Mutating a nanobody against a Phenylobacterium Rap1a immunity protein domain

The target, from a Rap1a immunity protein domain-containing protein of Phenylobacterium: MLWLMALTVVTALPPPVPTHPGFVDAAQLAAICSADGPEAEGPRALCLGYVTGAVDQLLARVPGRRPATVCPPADLTPKAAVDAVMRYARFAATGKGIGAADFVRFALERAYPCPVDRSRR

The starting binder, a 125-residue nanobody (VHH): DVQLVESGGGLVQPGGSLRLSCAASGRTSSIYTMGWFRQAPGKEREFVVAIFGGDQTIDAVSLEGRFTISRDNAKNTVYLQINSLRPEDTAVYYCASSDDEGRSLLLDAEDYDYWGQGTLVTVSS

Predicted structure:
């Protein structure tokens, strides 16, 4: 039925540009960061490695990039960053479509907001 | 500016379901995030759920997944589906939007630029 082509166009259009969702999603990160017990050494090391890598990328300066939204202290430790992610995970559940890097950013934005909040734009 | 209008509130029985709508108008192409908050009598406004970017969503852990947000971009409208309603869900529900792509705290009312008037949901015991 020729209407199938019209229905496909109306009902099934993807987002403008599909992007790779990242290798780790927020739920996977939350699980590995929350691991405990005798088998937790591996998952905890993965958590630390991922979070520190994501934070390093988040804090990297890129010309023309929007103003920073995360302002941690100069002596931020890897443990403190993981703690911020774990605290955020206790309050926010991910529905779908949230990558781990975004989840780390959200957690750090909450824990270490930049000074002077512009309430409206 | 952006204007937000909620609808769909009312009186419902425990265990029931309700769908709220929030229609956006005005400068809607600038909207990055839309979310729902609620305020029960004598309580502070609290985060319920938000949708941002494409169709990424985040919801409050305390609500146990009973609240689902969806979006119809053709109508500039978001919906809040509330299932398994409980008396403690009685509140004024507010729709909010933010233009700010770089600040996705999503949980704090201060991060939202525009607000609707609210719609009352009453769950009778």
């Amino acid at each position: 039925m020729l209407w199938l082509m019209a229905l496909t166009v109306v009902t099934a259009l993807p987002p403008p540009v599909p992007t790779h969702p990242g290798f780790v999603d927020a739920a996977q990160l939350a699980a590995i960061c929350s691991a405990d017990g005798p088998e937790a050494e591996g998952p905890r090391a993965l958590c630390l490695g991922y979070v520190t890598g994501a934070v390093d990328q988040l804090l990297a300066r890129v010309p023309g990039r929007r103003p920073a939204t995360v302002c941690p202290p100069a002596d931020l430790t890897p443990k403190a960053a993981v703690d911020a992610v774990m605290r955020y995970a206790r309050f926010a559940a991910t529905g779908k479509g949230i990558g781990a890097a975004d989840f780390v950013r959200f957690a750090l934005e909450r824990a270490y907001p930049c000074p002077v909040d512009r309430s409206r734009r | 500016d952006v204007q937000l209008v909620e609808s769909g509130g009312g009186l419902v029985q425990p265990g029931g379901s309700l769908r709220l709508s929030c229609a956006a108008s005005g400068r809607t192409s600038s909207i990055y995030t839309m979310g729902w908050f609620r305020q029960a009598p004598g309580k502070e406004r609290e985060f319920v759920v938000a949708i941002f970017g494409g169709d990424q969503t985040i919801d409050a852990v305390s609500l146990e997944g009973r609240f689902t947000i969806s979006r119809d971009n053709a109508k500039n409208t978001v919906y809040l589906q509330i299932n398994s309603l409980r008396p403690e869900d009685t509140a004024v529900y507010y729709c909010a939007s933010s233009d700010d792509e770089g600040r996705s705290l999503l949980l704090d009312a201060e991060d939202y630029d525009y607000w609707g008037q609210g719609t009352l949901v009453t769950v009778s015991s």

The site centred on the target's stretch from Y88 to I98, together with its helical residues F106, E109 and R110. Numbering is sequential along each chain and follows no antibody scheme. All structures and outcomes here were computed, and none was measured. Each variant was built on and compared with the incumbent, meaning the best design so far. That was initially the starting nanobody, which could not be placed reliably on the target.

For this binder, I58→L in CDR2 with D99→E in CDR3 was predicted to be roughly binding-neutral. Both mutations were conservative, one moving a branch point and the other lengthening an acid. The binding mode stayed uncertain, and neither was kept.

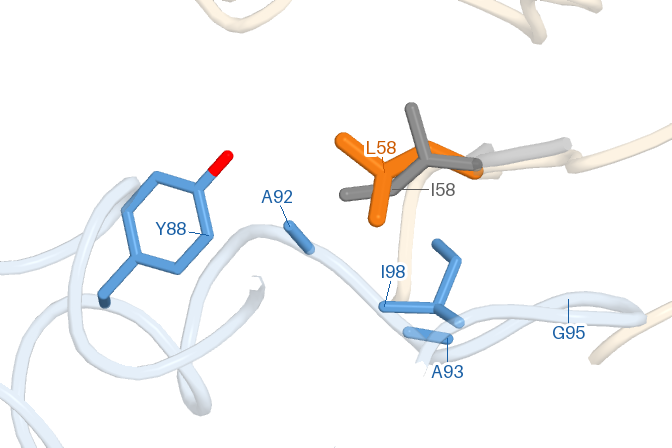
I58→L, with the old side chain gray, the new one orange, and target Y88, A92, A93, G95 and I98 blue. These views use one predicted model apiece and draw its polar contacts as dashes; the description keeps to bonds found in a majority of the models.

The F52→W, Q56→W form of the binder was predicted to grip the target less tightly. Two tryptophans gave CDR2 more aromatic surface, but such bulk generally pays only where there is room to bury it, and no dependable pose emerged.

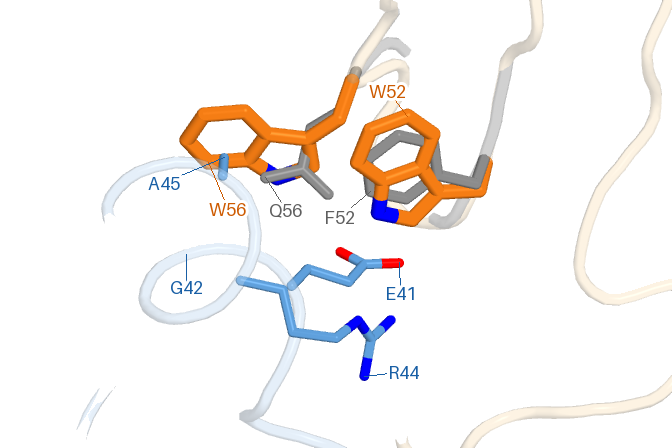
Q56→W and F52→W near target E41, G42, R44 and A45, with the old binder overlaid on the new pose.

Under Q56→W, I58→L and S104→P, the modelled interface became weaker. This variant enlarged a CDR2 side chain and restricted the CDR3 backbone with proline. Its placement was unresolved, and no individual mutation could be blamed.

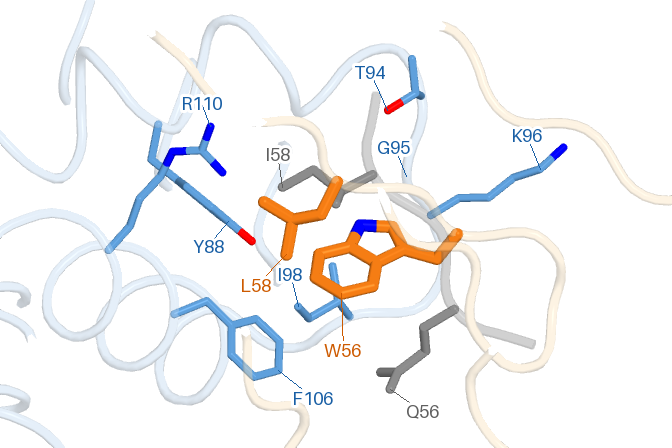
Q56→W and I58→L with target residues including Y88, T94, I98 and F106.

The F52→W, S104→P variant seemed, in the prediction, to bind less strongly than the incumbent. Both mutations had appeared with other partners, and pairing them still gave no trustworthy contacts to interpret.

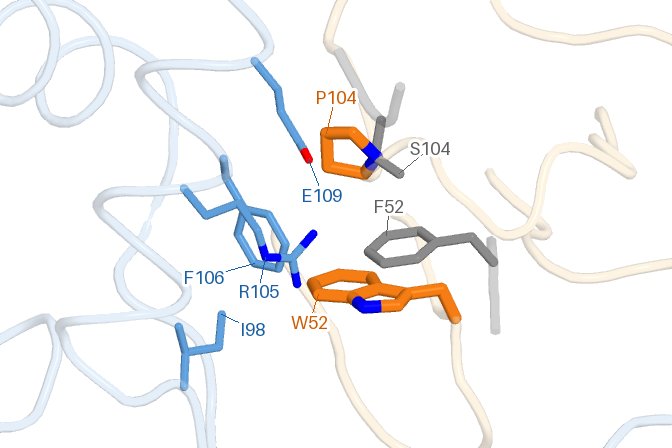
S104→P and F52→W with target I98, R105, F106 and E109.

Combining T57→L, R103→N and S104→F was predicted to hinder binding. Two small hydroxyl-bearing residues became hydrophobic and CDR3 lost a positive charge, but the greasier loops found no definite place on the target.

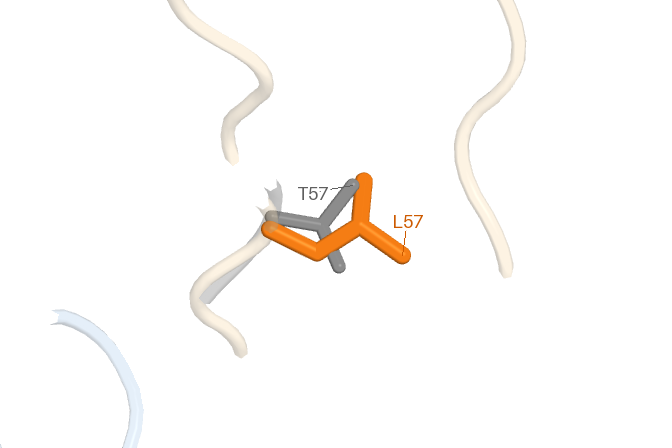
T57→L, with the old binder overlaid on the new pose and no target residue close enough to draw.

The D59→L, L107→F, D113→K form was expected to grip about as tightly as the incumbent. It removed two acids and added a lysine and an aromatic ring. Despite that shift in charge, the pose remained unsettled and the starting design stayed.

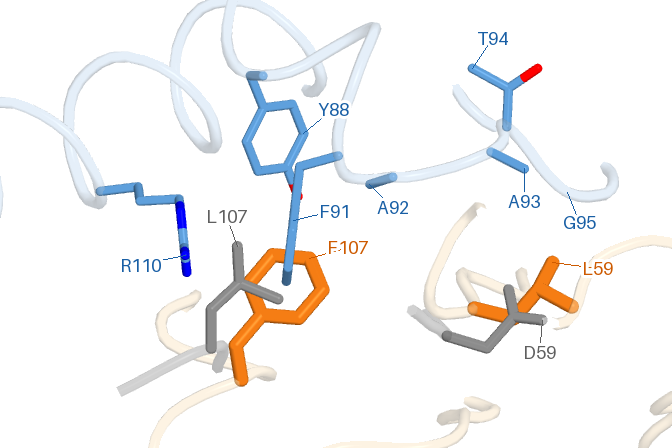
L107→F and D59→L with target Y88, F91 through G95, and R110.

With I58→Y and G102→N, the computed interface weakened. Tyrosine brought a larger, partly polar group to CDR2, while asparagine took away some backbone freedom in CDR3. The structure was too uncertain to show which mattered.

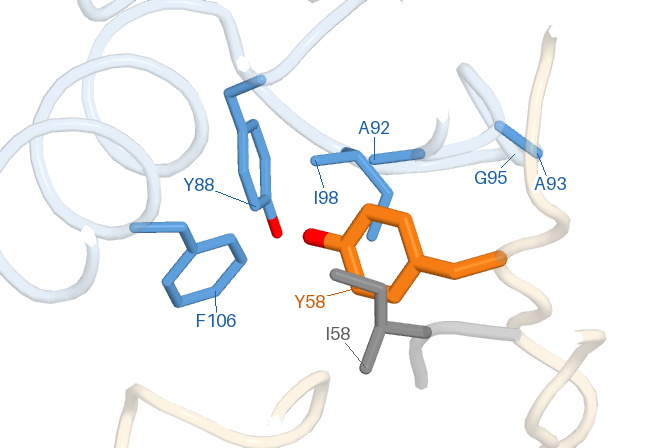
I58→Y with target residues including Y88, A92, I98 and F106.

The D55→S, Y114→W variant appeared to bind less strongly than the incumbent when modelled. It removed an acid from CDR2 and enlarged the aromatic ring ending CDR3, with no reliable contacts to explain the decline.

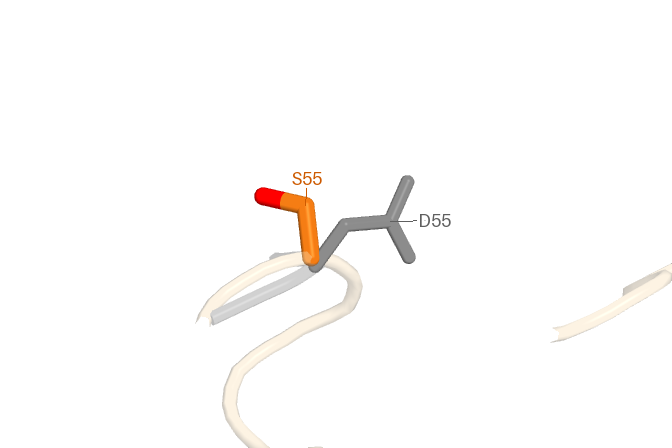
D55→S, with no target residue near enough to be shown.

For this binder, I58→V with Y114→V hindered predicted binding. Both side chains shrank, leaving less surface to bury, but the pose was too doubtful to establish that as the cause.

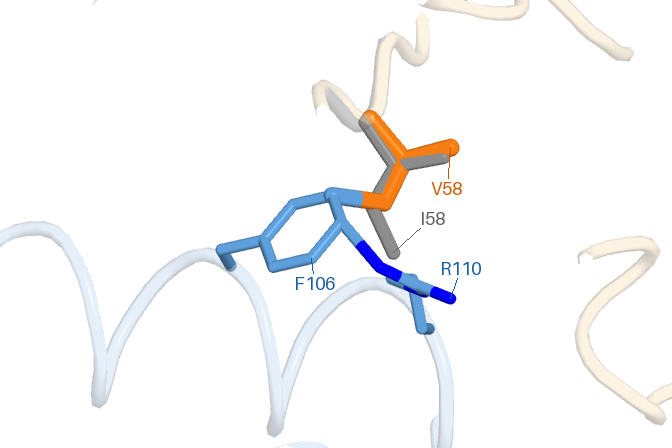
I58→V near target F106 and R110, with the old binder overlaid on the new pose.

The E101→G, R103→K form was computed to hold the target less tightly. CDR3 traded an acid for flexible glycine and kept a positive charge at 103. A looser loop may cost more to order, but no firm pose supported that inference.

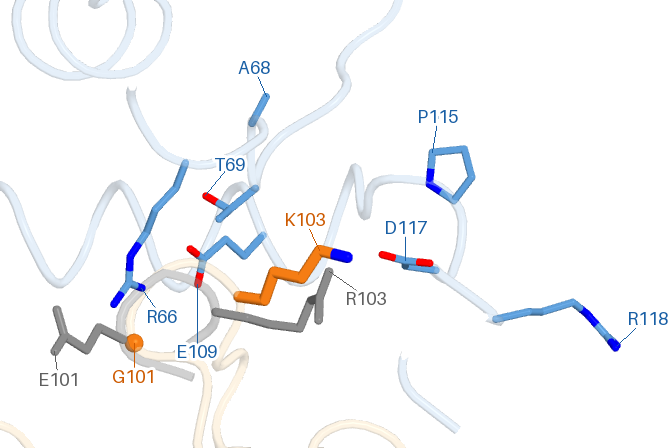
R103→K and E101→G with target residues including R66, T69, E109 and D117.

Under F52→Y, R103→P and L107→F, the predicted interface became weaker. CDR2 gained a hydroxyl, while CDR3 exchanged a charge for proline and took on an aromatic ring. Where the binder sat remained unclear.

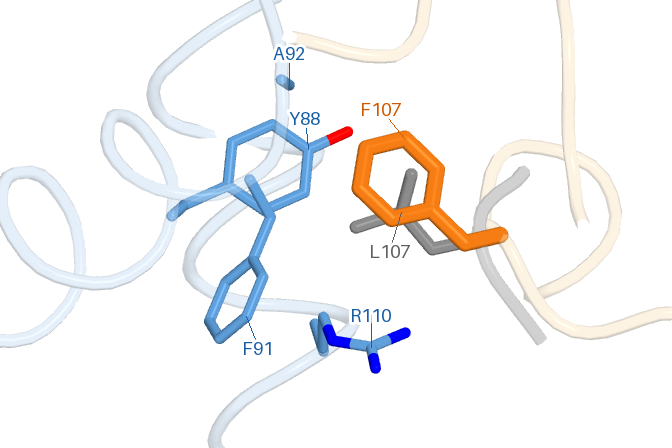
L107→F with target Y88, F91, A92 and R110.

The D100→E, E101→F, G102→A variant was modelled as binding less strongly than the incumbent. This run of CDR3 gained a longer acid, swapped a charge for a ring and lost a glycine, without settling into a credible binding mode.

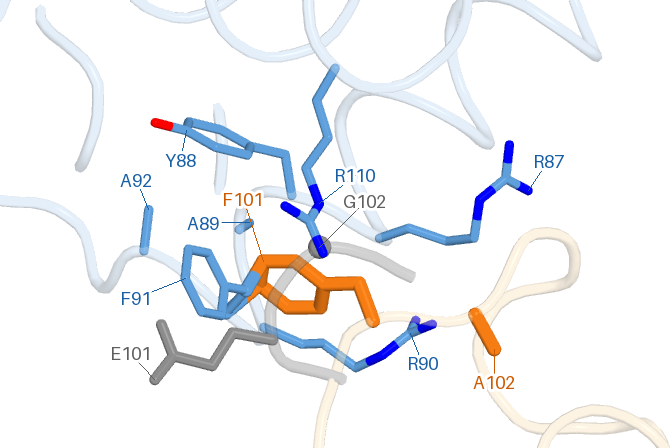
E101→F and G102→A near target R87 through A92 and R110, with the old binder overlaid on the new pose.

Together, R103→I, L106→Y and L107→P were predicted to hinder binding. Proline removed a backbone hydrogen-bond donor at 107, but without a dependable pose the loss could not be traced to any contact. The starting nanobody remained the incumbent.

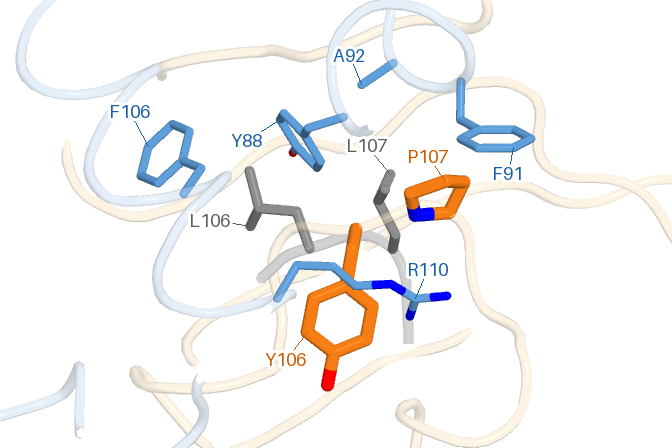
L107→P and L106→Y with target Y88, F91, A92, F106 and R110.

The T57→M, D59→F, L107→V form was predicted to grip the target far more tightly, and it became the incumbent. The binder now had a well-defined pose. Its M57 and F59 made backbone-to-backbone hydrogen bonds with target G95 and A93 respectively, much as neighbouring strands pair. Binder V107 nestled against target Y88, F91 and R110, where two rings and an arginine's aliphatic stem could suit a compact hydrophobic group. Backbone bonds require no particular side chain, so the CDR2 mutations may have acted by favouring the paired conformation. The three arrived together, and none could take sole credit.

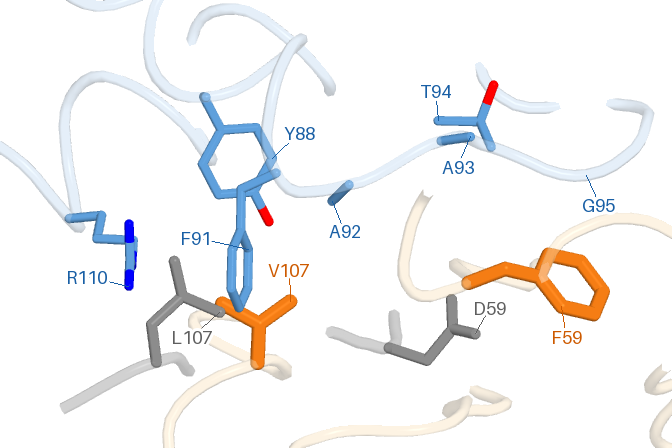
L107→V and D59→F with target Y88, F91 through G95, and R110.

Under F59→D, S98→D and V107→F, the modelled interface became far weaker, and the incumbent stayed. The defined pose disappeared, so neither the backbone bond to target A93 nor the packing against target Y88, F91 and R110 could be relied on. Phenylalanine may have crowded valine's niche, and aspartate at 59 may have been costly to shield from water. Binder S98 had made no consistent target contact, but a charge there could have disturbed CDR3.

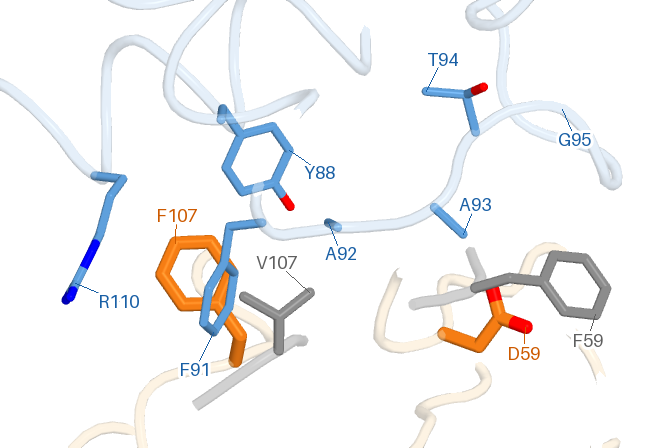
V107→F and F59→D with target Y88, F91 through G95, and R110.

The S104→P, D111→G variant seemed, in the prediction, to bind far more strongly than the incumbent, and both mutations were kept. Binder S104 had hydrogen-bonded to target R105, rested against F106 and made a backbone hydrogen bond to E109. P104 simply lay against target E109, and binder position 111 had no persistent contact before or after. Those contacts did not explain the gain, but the pose shifted, so a reshaped CDR3 may have seated better overall. S104→P had also appeared in two weaker variants of the starting design, so any benefit from proline probably depended on the surrounding sequence.

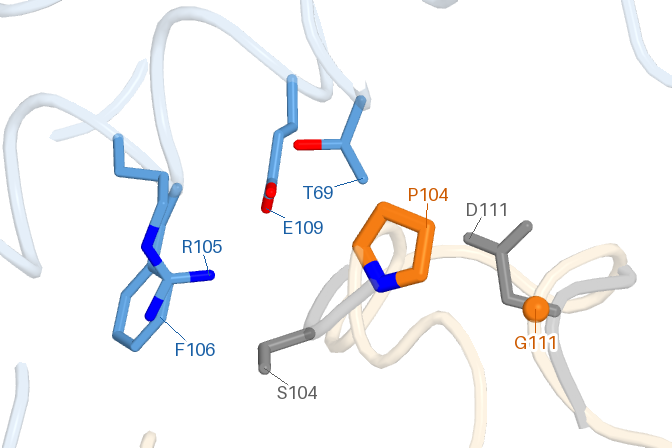
S104→P and D111→G with target T69, R105, F106 and E109.

For this binder, F59→E with G111→A greatly hindered predicted binding, and neither was kept. E59 retained the backbone bond to target A93 but lost the ring's packing against T94. Other packing went too: binder F47 against target F91, binder I58 against target T94, and binder D108 against target R110. This suggested that the backbone bond alone was insufficient and that an acid suited 59 poorly. However, A111, which like the glycine made no lasting contact, could have contributed by altering the loop.

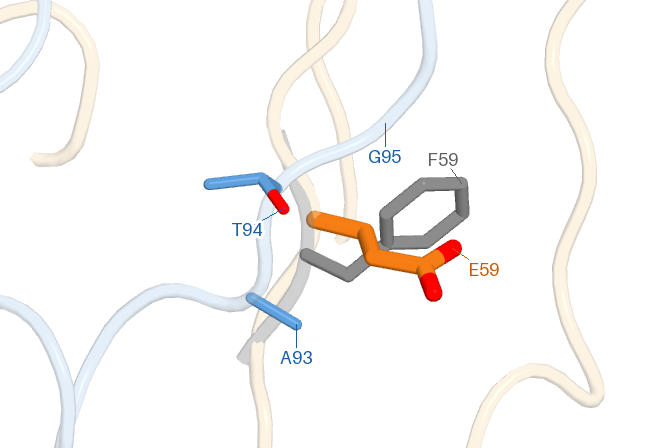
F59→E with target A93, T94 and G95.

The best design overall carried T57→M, D59→F, S104→P, L107→V and D111→G, and was predicted to bind far better than the start, with a confidently modelled interface: DVQLVESGGGLVQPGGSLRLSCAASGRTSSIYTMGWFRQAPGKEREFVVAIFGGDQMIFAVSLEGRFTISRDNAKNTVYLQINSLRPEDTAVYYCASSDDEGRPLLVDAEGYDYWGQGTLVTVSS

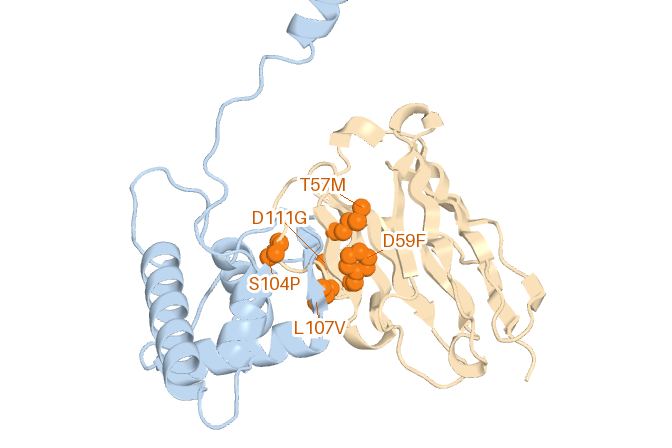
The final complex, with the target pale blue, the binder pale orange and the side chains that differ from the start as orange spheres.

The predictions favoured a binder that paired its backbone with the target's, with M57, F59 and framework V61 bonding to target G95, A93 and F91 respectively. Hydrophobic side chains surrounded that pairing. Binder F59 lay against target T94, binder I58 against target Y88, A92 and T94, binder F47 against target F91, and binder F52 against target I98 and F106.

In CDR3, they favoured a compact hydrophobic residue at 107 against target Y88, F91 and R110, with leucines at 105 and 106 meeting target R110 and F106. Binder acids D108 and D113 formed salt bridges with target R110 and R121, and proline at 104 with glycine at 111 was favoured as a pair once the pose was established. The things to avoid, all inferred from combined mutations, were an acid at 59, a bulky ring at 107 and tryptophan at 52 or 56.